The target was an anti-sigma factor from Nocardioidaceae, possibly a single domain of it.

Target sequence: MTNTGPKGLPEGASADVSWPPNSTVITVPAHPDFVASIRSVARSAAVLADLSLDDVEELQIGVDEAAALLLPLVDTEGTWLRARFEIDPGGVVITLDLVARDGARLDRSGLAWMMLTAIDPDVAVTEDGAFVAITIVRRRTTT

Starting minibinder sequence: SKSDQKNYVIVELPENARAVVIVHRKPDGTLIVVVRNYGGEPIVVKFKAPVDEIEVEVEPGKTVVVEIKDGKPTVVAR

Co-folded model of the target and the binder:
């Protein structure tokens, strides 16, 4: 097994020109065991955005479902799953992404996709070559 | 991009490290980097930034916090 010589993590912070101010990126191994770490950050982000308890829980579910859609797209070795959080008083924008293996495609026919679209009907998918990203937006419910 | 002197960090870990990396960008451009080692072996993490770079050994189950301010990485918590 080679050391990580010339290849480290994707440049999570090196792209701060493309990051909104006051944003957070978490990078984990692309493995189900680490989705809980992303979910934990999502809970914190949602609380900071002053979302209702229901919205916080639904956003956490959205993270789980987005991860469930993304993780099957990778080989399990040496691949990272990344989540970017943009937090403001009006809500949270979460983008989960990874680099998929050749030929993999996002499954929009199952329960995970159905749940995700129920949480955010405007959920966005970006596919650019092997790069796949899912963006979830949750705004604070005001009355 | 290179003409815009931005604060950045490149976090290098050993291949197959079981670790979680969090990078937070403050409004003023300061970066806060948190690395937690979920593996069974110590890992050496390299933080490359515009002005300097550092290496930090992170023991199993431990967390390190590094601040990158004005391009300089500094360990601020272990």
């Amino acid at each position: 097994m080679t050391n990580t010589g010339p290849k480290g993590l994707p440049e999570g912070a090196s792209a701060d020109v493309s990051w909104p101010p006051n944003s957070t990126v978490i990078t984990v191994p692309a493995h189900p065991d680490f989705v809980a770490s992303i979910r934990s950050v999502a809970r914190s982000a949602a609380v900071l955005a002053d979302l209702s308890l229901d919205d916080v829980e639904e956003l956490q579910i959205g993270v789980d479902e987005a991860a469930a859609l993304l993780l099957p797209l990778v080989d399990t070795e040496g691949t990272w799953l990344r989540a970017r959080f943009e937090i403001d008083p009006g809500g949270v924008v979460i983008t989960l992404d990874l680099v998929a293996r050749d030929g993999a495609r996002l499954d929009r026919s199952g329960l995970a996709w159905m749940m995700l679209t129920a949480i955010d009907p405007d959920v966005a998918v970006t596919e650019d070559g092997a790069f796949v990203a899912i963006t979830i937006v949750r705004r604070r419910t005001t009355t | 991009s290179k003409s815009d002197q931005k604060n950045y960090v490149i976090v290098e870990l050993p291949e197959n490290a079981r670790a979680v990396v969090i990078v937070h960008r403050k409004p003023d451009g300061t970066l806060i980097v948190v690395v937690r080692n979920y593996g069974g072996e110590p890992i050496v993490v390299k933080f490359k930034a515009p002005v300097d770079e550092i290496e930090v050994e992170v023991e199993p189950g431990k967390t390190v916090v590094v601040e990158i301010k004005d391009g300089k990485p500094t360990v601020v918590a272990r």

All structures and effects on binding described here were computational predictions, and none was measured in an experiment.

## Mutant 1

D4F+Y8N+R18A was expected to reduce affinity. Binder R18 had formed a salt bridge with target D33 and leaned against target F34, and alanine kept neither contact. Binder position 8 lost its packing against target S14, while position 4 had no stable contact either way. The shorter side chains at 8 and 18 were plausible causes, though neither was tested alone.

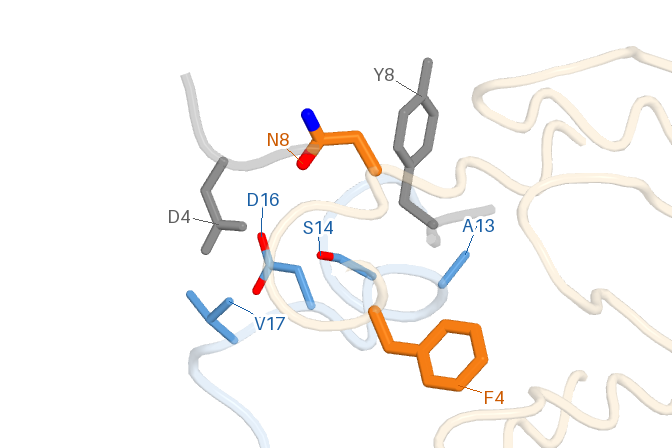
Binder swaps Y8N and D4F with target A13, S14, D16 and V17, showing old side chains in gray, new ones in orange and target residues in blue. These views use one predicted model apiece and draw its polar contacts as dashes; the text counts only contacts that most of the models share.

## Mutant 2

On its own, V23W was expected to lower affinity. Binder V23 lay in a strand paired with the target's backbone at V25, its side chain resting against target A13 and W19. Tryptophan preserved the pairing and the W19 contact, but traded target A13 for A15 and V25. The large ring probably fitted less well than compact, strand-favoring valine.

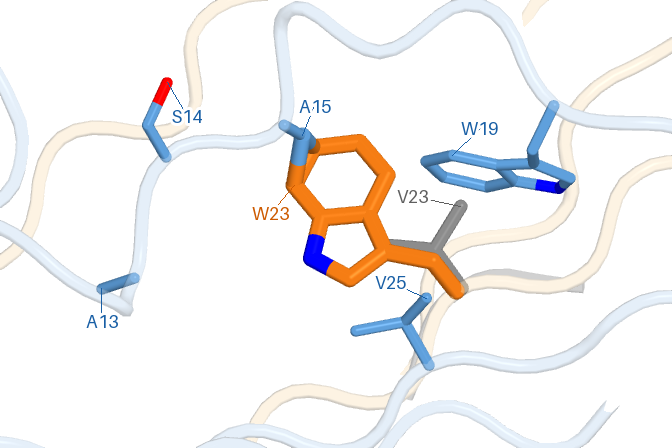
Binder swap V23W among target A13, A15, W19 and V25.

## Mutant 3

With V9A+V21L+Y38F, predicted affinity was essentially unchanged. Binder position 21 shifted its packing from target L9 to T27 and kept its backbone hydrogen bond with T27. Binder F38 met target F34 as tyrosine had, suggesting that the hydroxyl was dispensable. Binder position 9 lost its contact with target A13 at no evident net cost.

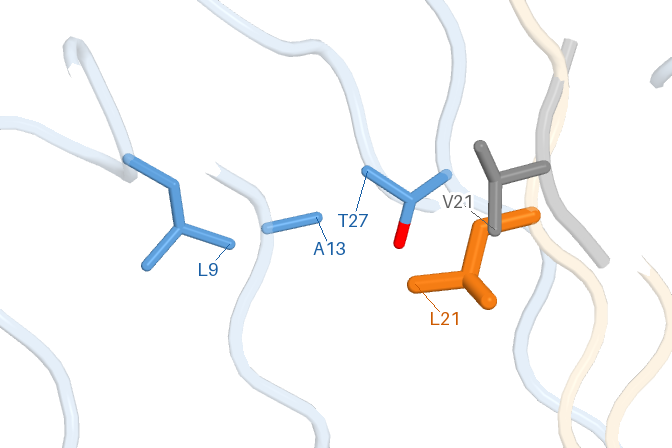
Binder swap V21L beside target L9, A13 and T27.

## Mutant 4

V9W was expected to leave affinity about the same. This binder loop residue moved its contact from target A13 to A15. Having accepted both a smaller and a much larger side chain, position 9 did not appear to need a precise fit.

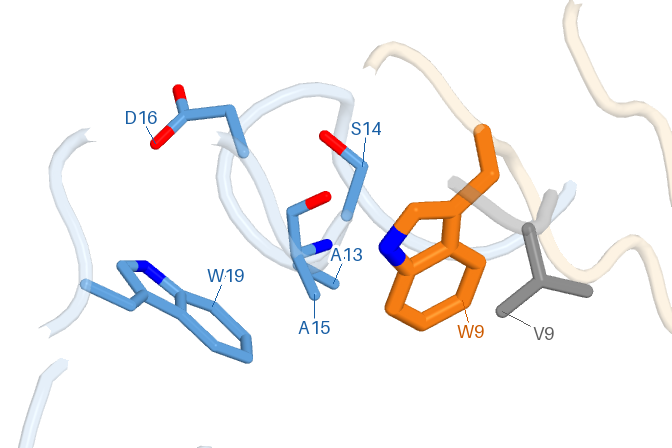
Binder swap V9W near target A13, A15 and W19.

## Mutant 5

No real change in affinity was predicted for H24V. Binder H24, in the pairing strand, had touched target N22 and formed hydrogen bonds with target T24 and the backbone of S23. Valine simply nestled against target T24. Such polar bonds may add little when water can replace them.

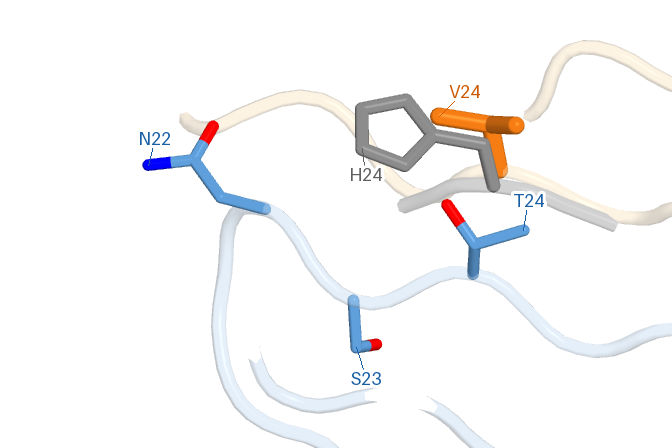
Binder swap H24V opposite target N22, S23 and T24.

## Mutant 6

The K26R swap was expected to have little effect on affinity. At the end of the binder's pairing strand, lysine had only grazed target N22, and arginine found no lasting partner. The charge was conserved and little contact was at stake. The parent sequence was still the starting one.

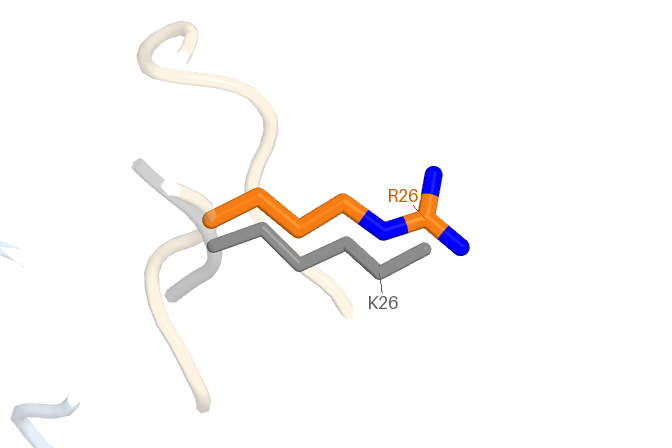
Binder swap K26R, with no target residue close enough to be drawn.

## Mutant 7

I22K was expected to reduce affinity sharply. Binder I22, in the middle of the pairing strand, had made a hydrophobic contact with target I26. With lysine there, the complex could not be modeled reliably, so the new contacts were unknown. A likely explanation was the cost of bringing a charge into a nonpolar site.

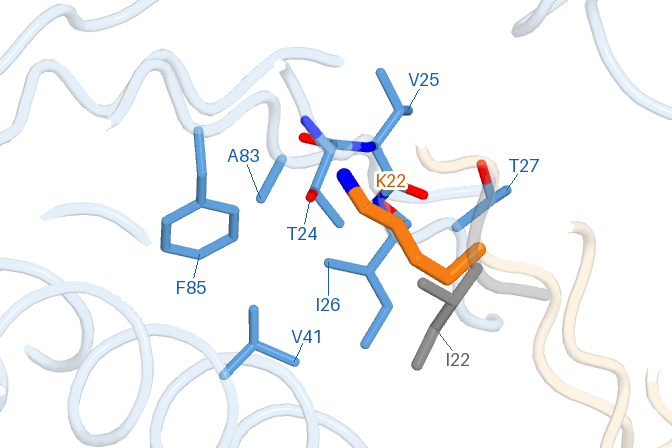
Binder swap I22K, overlaid on the parent's pose, with target I26, V41, A83 and F85.

## Mutant 8

For N7A+R25L+Y38L, a large drop in affinity was predicted. Binder L25 retained arginine's contact with target W19 and its backbone bonds to target N22 and S23, while position 7 remained at the fringe. Binder L38 still reached target F34, but binder V20 no longer did. Poorer packing around F34 may have contributed, though the contacts did not fully explain so large a loss.

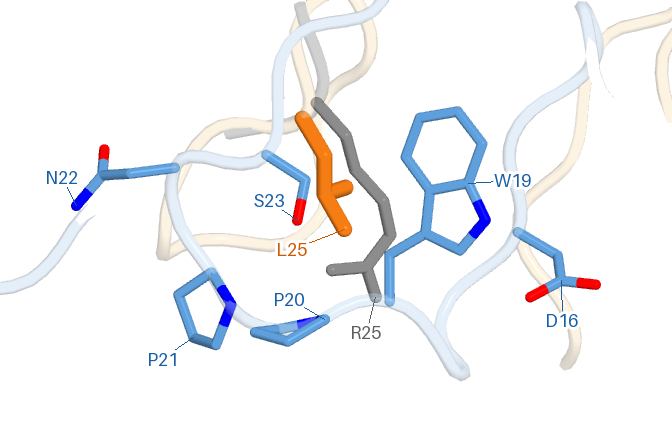
Binder swap R25L near target W19, N22 and S23.

## Mutant 9

N16D+I22K+K26I was expected to weaken affinity greatly, and no dependable model of the complex emerged. Binder N16 and K26 had only brushed target M1 and N22, respectively. Since I22K alone had given the same result, a lysine facing target I26 was probably enough to account for it, and the other swaps could not be judged.

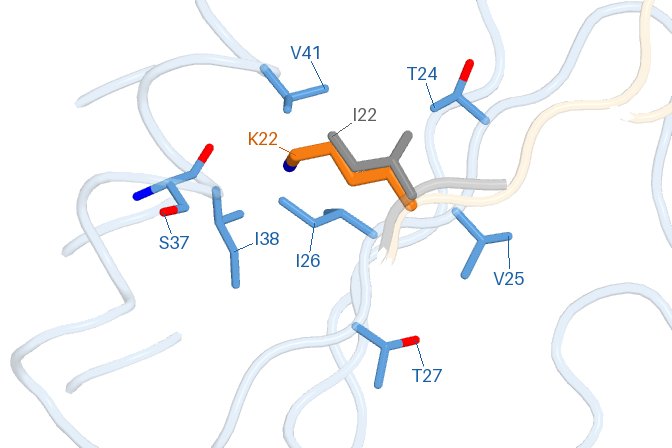
Binder swap I22K, placed on the parent's pose, with target I26, S37, I38 and V41.

## Mutant 10

Predicted affinity held steady with V11L+A17T+H24N. Binder position 11 kept its hydrophobic contact with target L9 but lost its backbone bond to that residue. Binder T17, like alanine, only skimmed target P29 and W80. Binder N24 kept a hydrogen bond to target T24, again suggesting that histidine was replaceable.

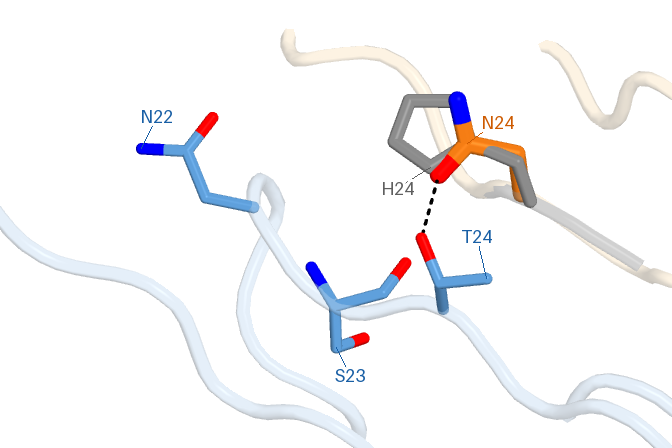
Binder swap H24N alongside target N22, S23 and T24.

## Mutant 11

R25M was expected to be neutral for affinity, so the starting sequence remained the parent. Binder position 25 kept its backbone bonds to target N22 and S23, while its side chain moved from target W19 to A15. Arginine's positive charge appeared unnecessary here.

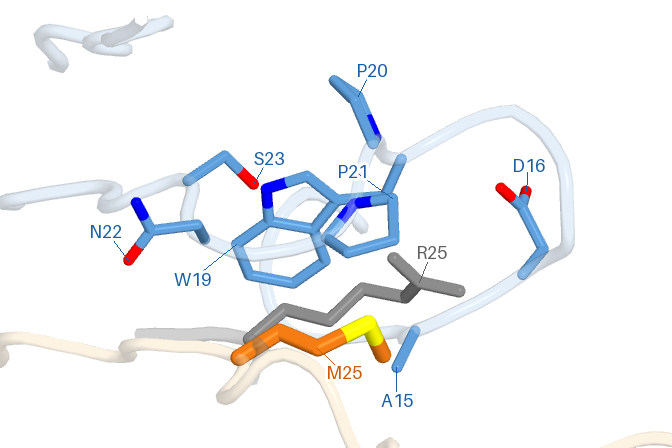
Binder swap R25M with target A15, W19, N22 and S23.

## Mutant 12

N7R+R25S+R36K was expected to enhance affinity, and it became the parent sequence. Binder N7 had scarcely reached target D16, whereas the longer arginine formed a hydrogen bond to the backbone of target W19. Binder S25 kept the W19 contact and the strand pairing, and position 36 had no stable target contact before or after. The new bond may have helped, but no swap could be credited individually.

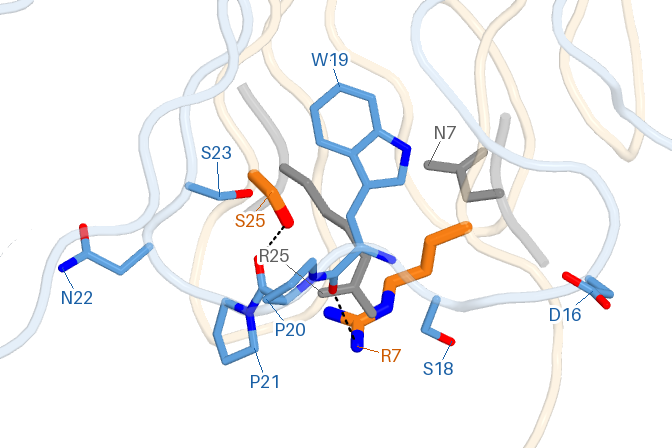
Binder swaps R25S and N7R around target D16, W19, N22 and S23.

## Mutant 13

Added to that parent, S25Y was expected to increase affinity further and was carried forward. The binder's tyrosine kept the backbone bonds to target N22 and S23, and extended its side-chain contacts from target W19 to S23 and V25 as well. Nearby, binder V23 lost touch with target W19, and binder L13 shifted from target P10 to L9. The ring probably covered this largely nonpolar patch more fully than serine could.

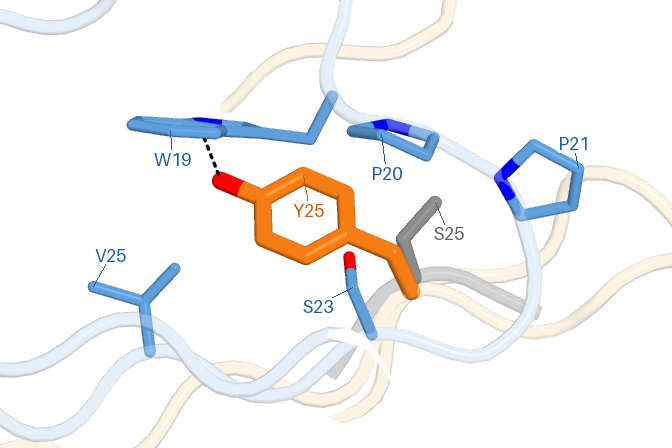
Binder swap S25Y against target W19, S23 and V25.

## Mutant 14

A steep fall in affinity was predicted for Y8S+A19Q+Y25E, and its binding arrangement was too uncertain to interpret. Glutamate replaced the binder's ring with a charge beside target W19 and V25. Glutamine added bulk at binder position 19, where alanine had sat just within reach of target T27, V28, P29 and W80. Either could have done harm, whereas binder Y8 had only grazed target A13.

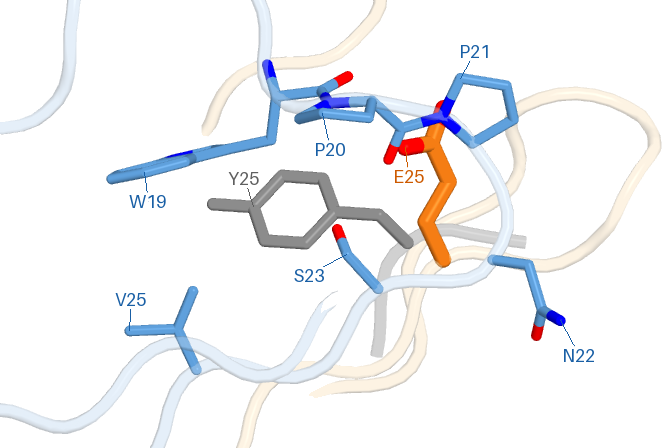
Binder swap Y25E, superimposed on the parent's pose, with target W19, S23 and V25.

## Mutant 15

Q5N+I22V+Y25F was expected to reduce affinity substantially. Binder V22 still met target I26, though with one carbon fewer. Binder F25 kept the strand pairing and contacts with target W19 and V25, exchanging target S23 for A13, and position 5 stayed peripheral. Looser packing at 22 or the missing hydroxyl at 25 might have mattered, but these modest contact changes left the size of the loss unexplained.

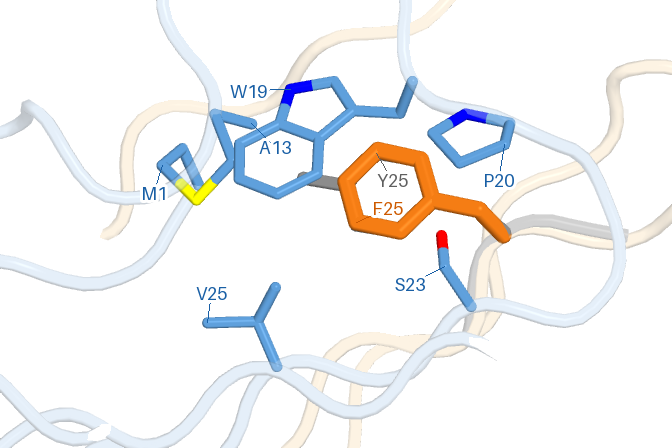
Binder swap Y25F near target A13, W19, S23 and V25.

## Mutant 16

Affinity was expected to decline markedly with Q5K+N16Q+V23L. In the parent sequence, binder N16 formed a hydrogen bond to the backbone of target G78, which glutamine did not maintain. Binder L23 stayed paired with target V25 and reached target A15, but binder Y25 lost its packing against target V25. As with tryptophan, a larger residue at 23 may have disturbed the fit, although the lost loop bond was another candidate. Binder position 5 had no lasting contact in either form.

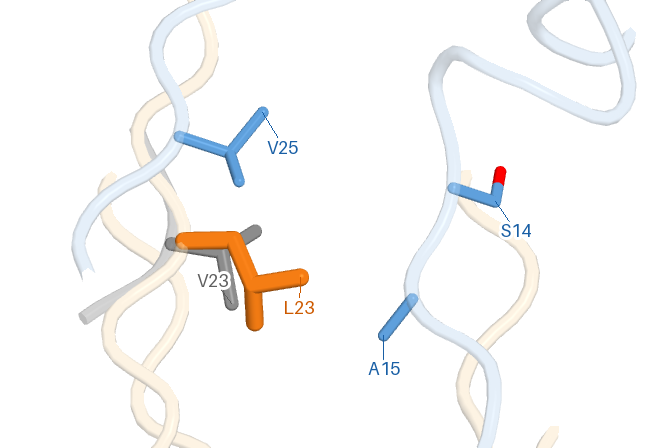
Binder swap V23L next to target S14, A15 and V25.

## Mutant 17

R7T+I22N+K48Y was expected to cut affinity severely and yielded no trustworthy model of the complex. In this parent, binder R7 only brushed target W19, and binder K48 had no stable target contact. Suspicion therefore fell on the polar asparagine facing target I26, in keeping with the earlier swaps at binder position 22.

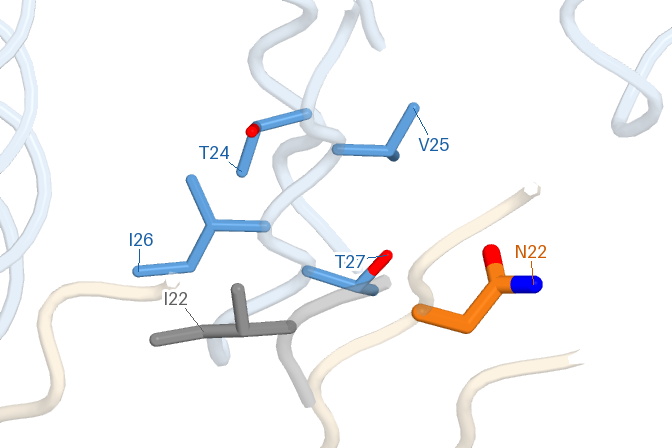
Binder swap I22N, set onto the parent's pose, with target T24, V25, I26 and T27.

## Mutant 18

R7Y+E12L+R18F was expected to reduce affinity. Binder Y7 lost arginine's light touch on target W19, and position 12 remained marginal. Binder F18 kept the contact with target F34 and added target P29, so packing did not explain the decline. Losing the positive charge near target D33 may have mattered, although this parent showed no steady salt bridge there.

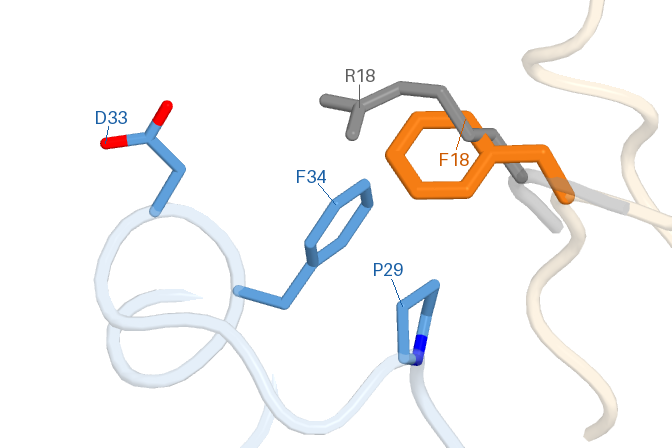
Binder swap R18F beside target P29, D33 and F34.

## What the predictions favored

The best design was mutant 13, which carried N7R+R25Y+R36K relative to the start. It was expected to have much higher affinity than the starting design, and its interface was modeled with confidence.

Final minibinder sequence: SKSDQKRYVIVELPENARAVVIVHYKPDGTLIVVVKNYGGEPIVVKFKAPVDEIEVEVEPGKTVVVEIKDGKPTVVAR

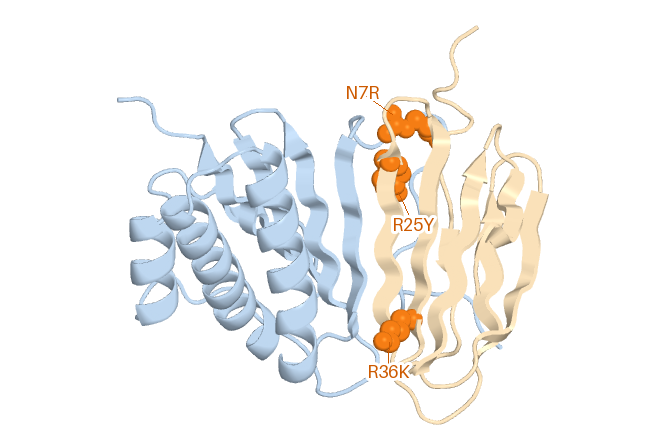
The final complex, with the target in pale blue, the binder in pale orange and side chains that differ from the start as orange spheres.

The predictions favored a binder strand laid along the target's own, with binder V21, V23 and Y25 making backbone bonds to target T27, V25 and N22/S23. Hydrophobic side chains supported this pairing: binder V20 against target I26, V28 and F34, and binder I22 against target I26. Every mutant that replaced I22 fared far worse, even one with valine, though only lysine was tested alone. Compact valine was preferred at binder position 23, and tyrosine at 25, where it covered target W19, S23 and V25.

Around that strand, the favored design kept nonpolar binder residues 11 and 13 against target L9, an aromatic ring at 38 and arginine at 18 beside target F34, and asparagine at 16 for the backbone of target G78. Evidence for these, and for arginine at 7, came only from combined swaps or modeled contacts. Binder positions 9, 24 and 26 tolerated change. The predictions argued most clearly against charged or polar side chains at binder position 22 and extra bulk at 23.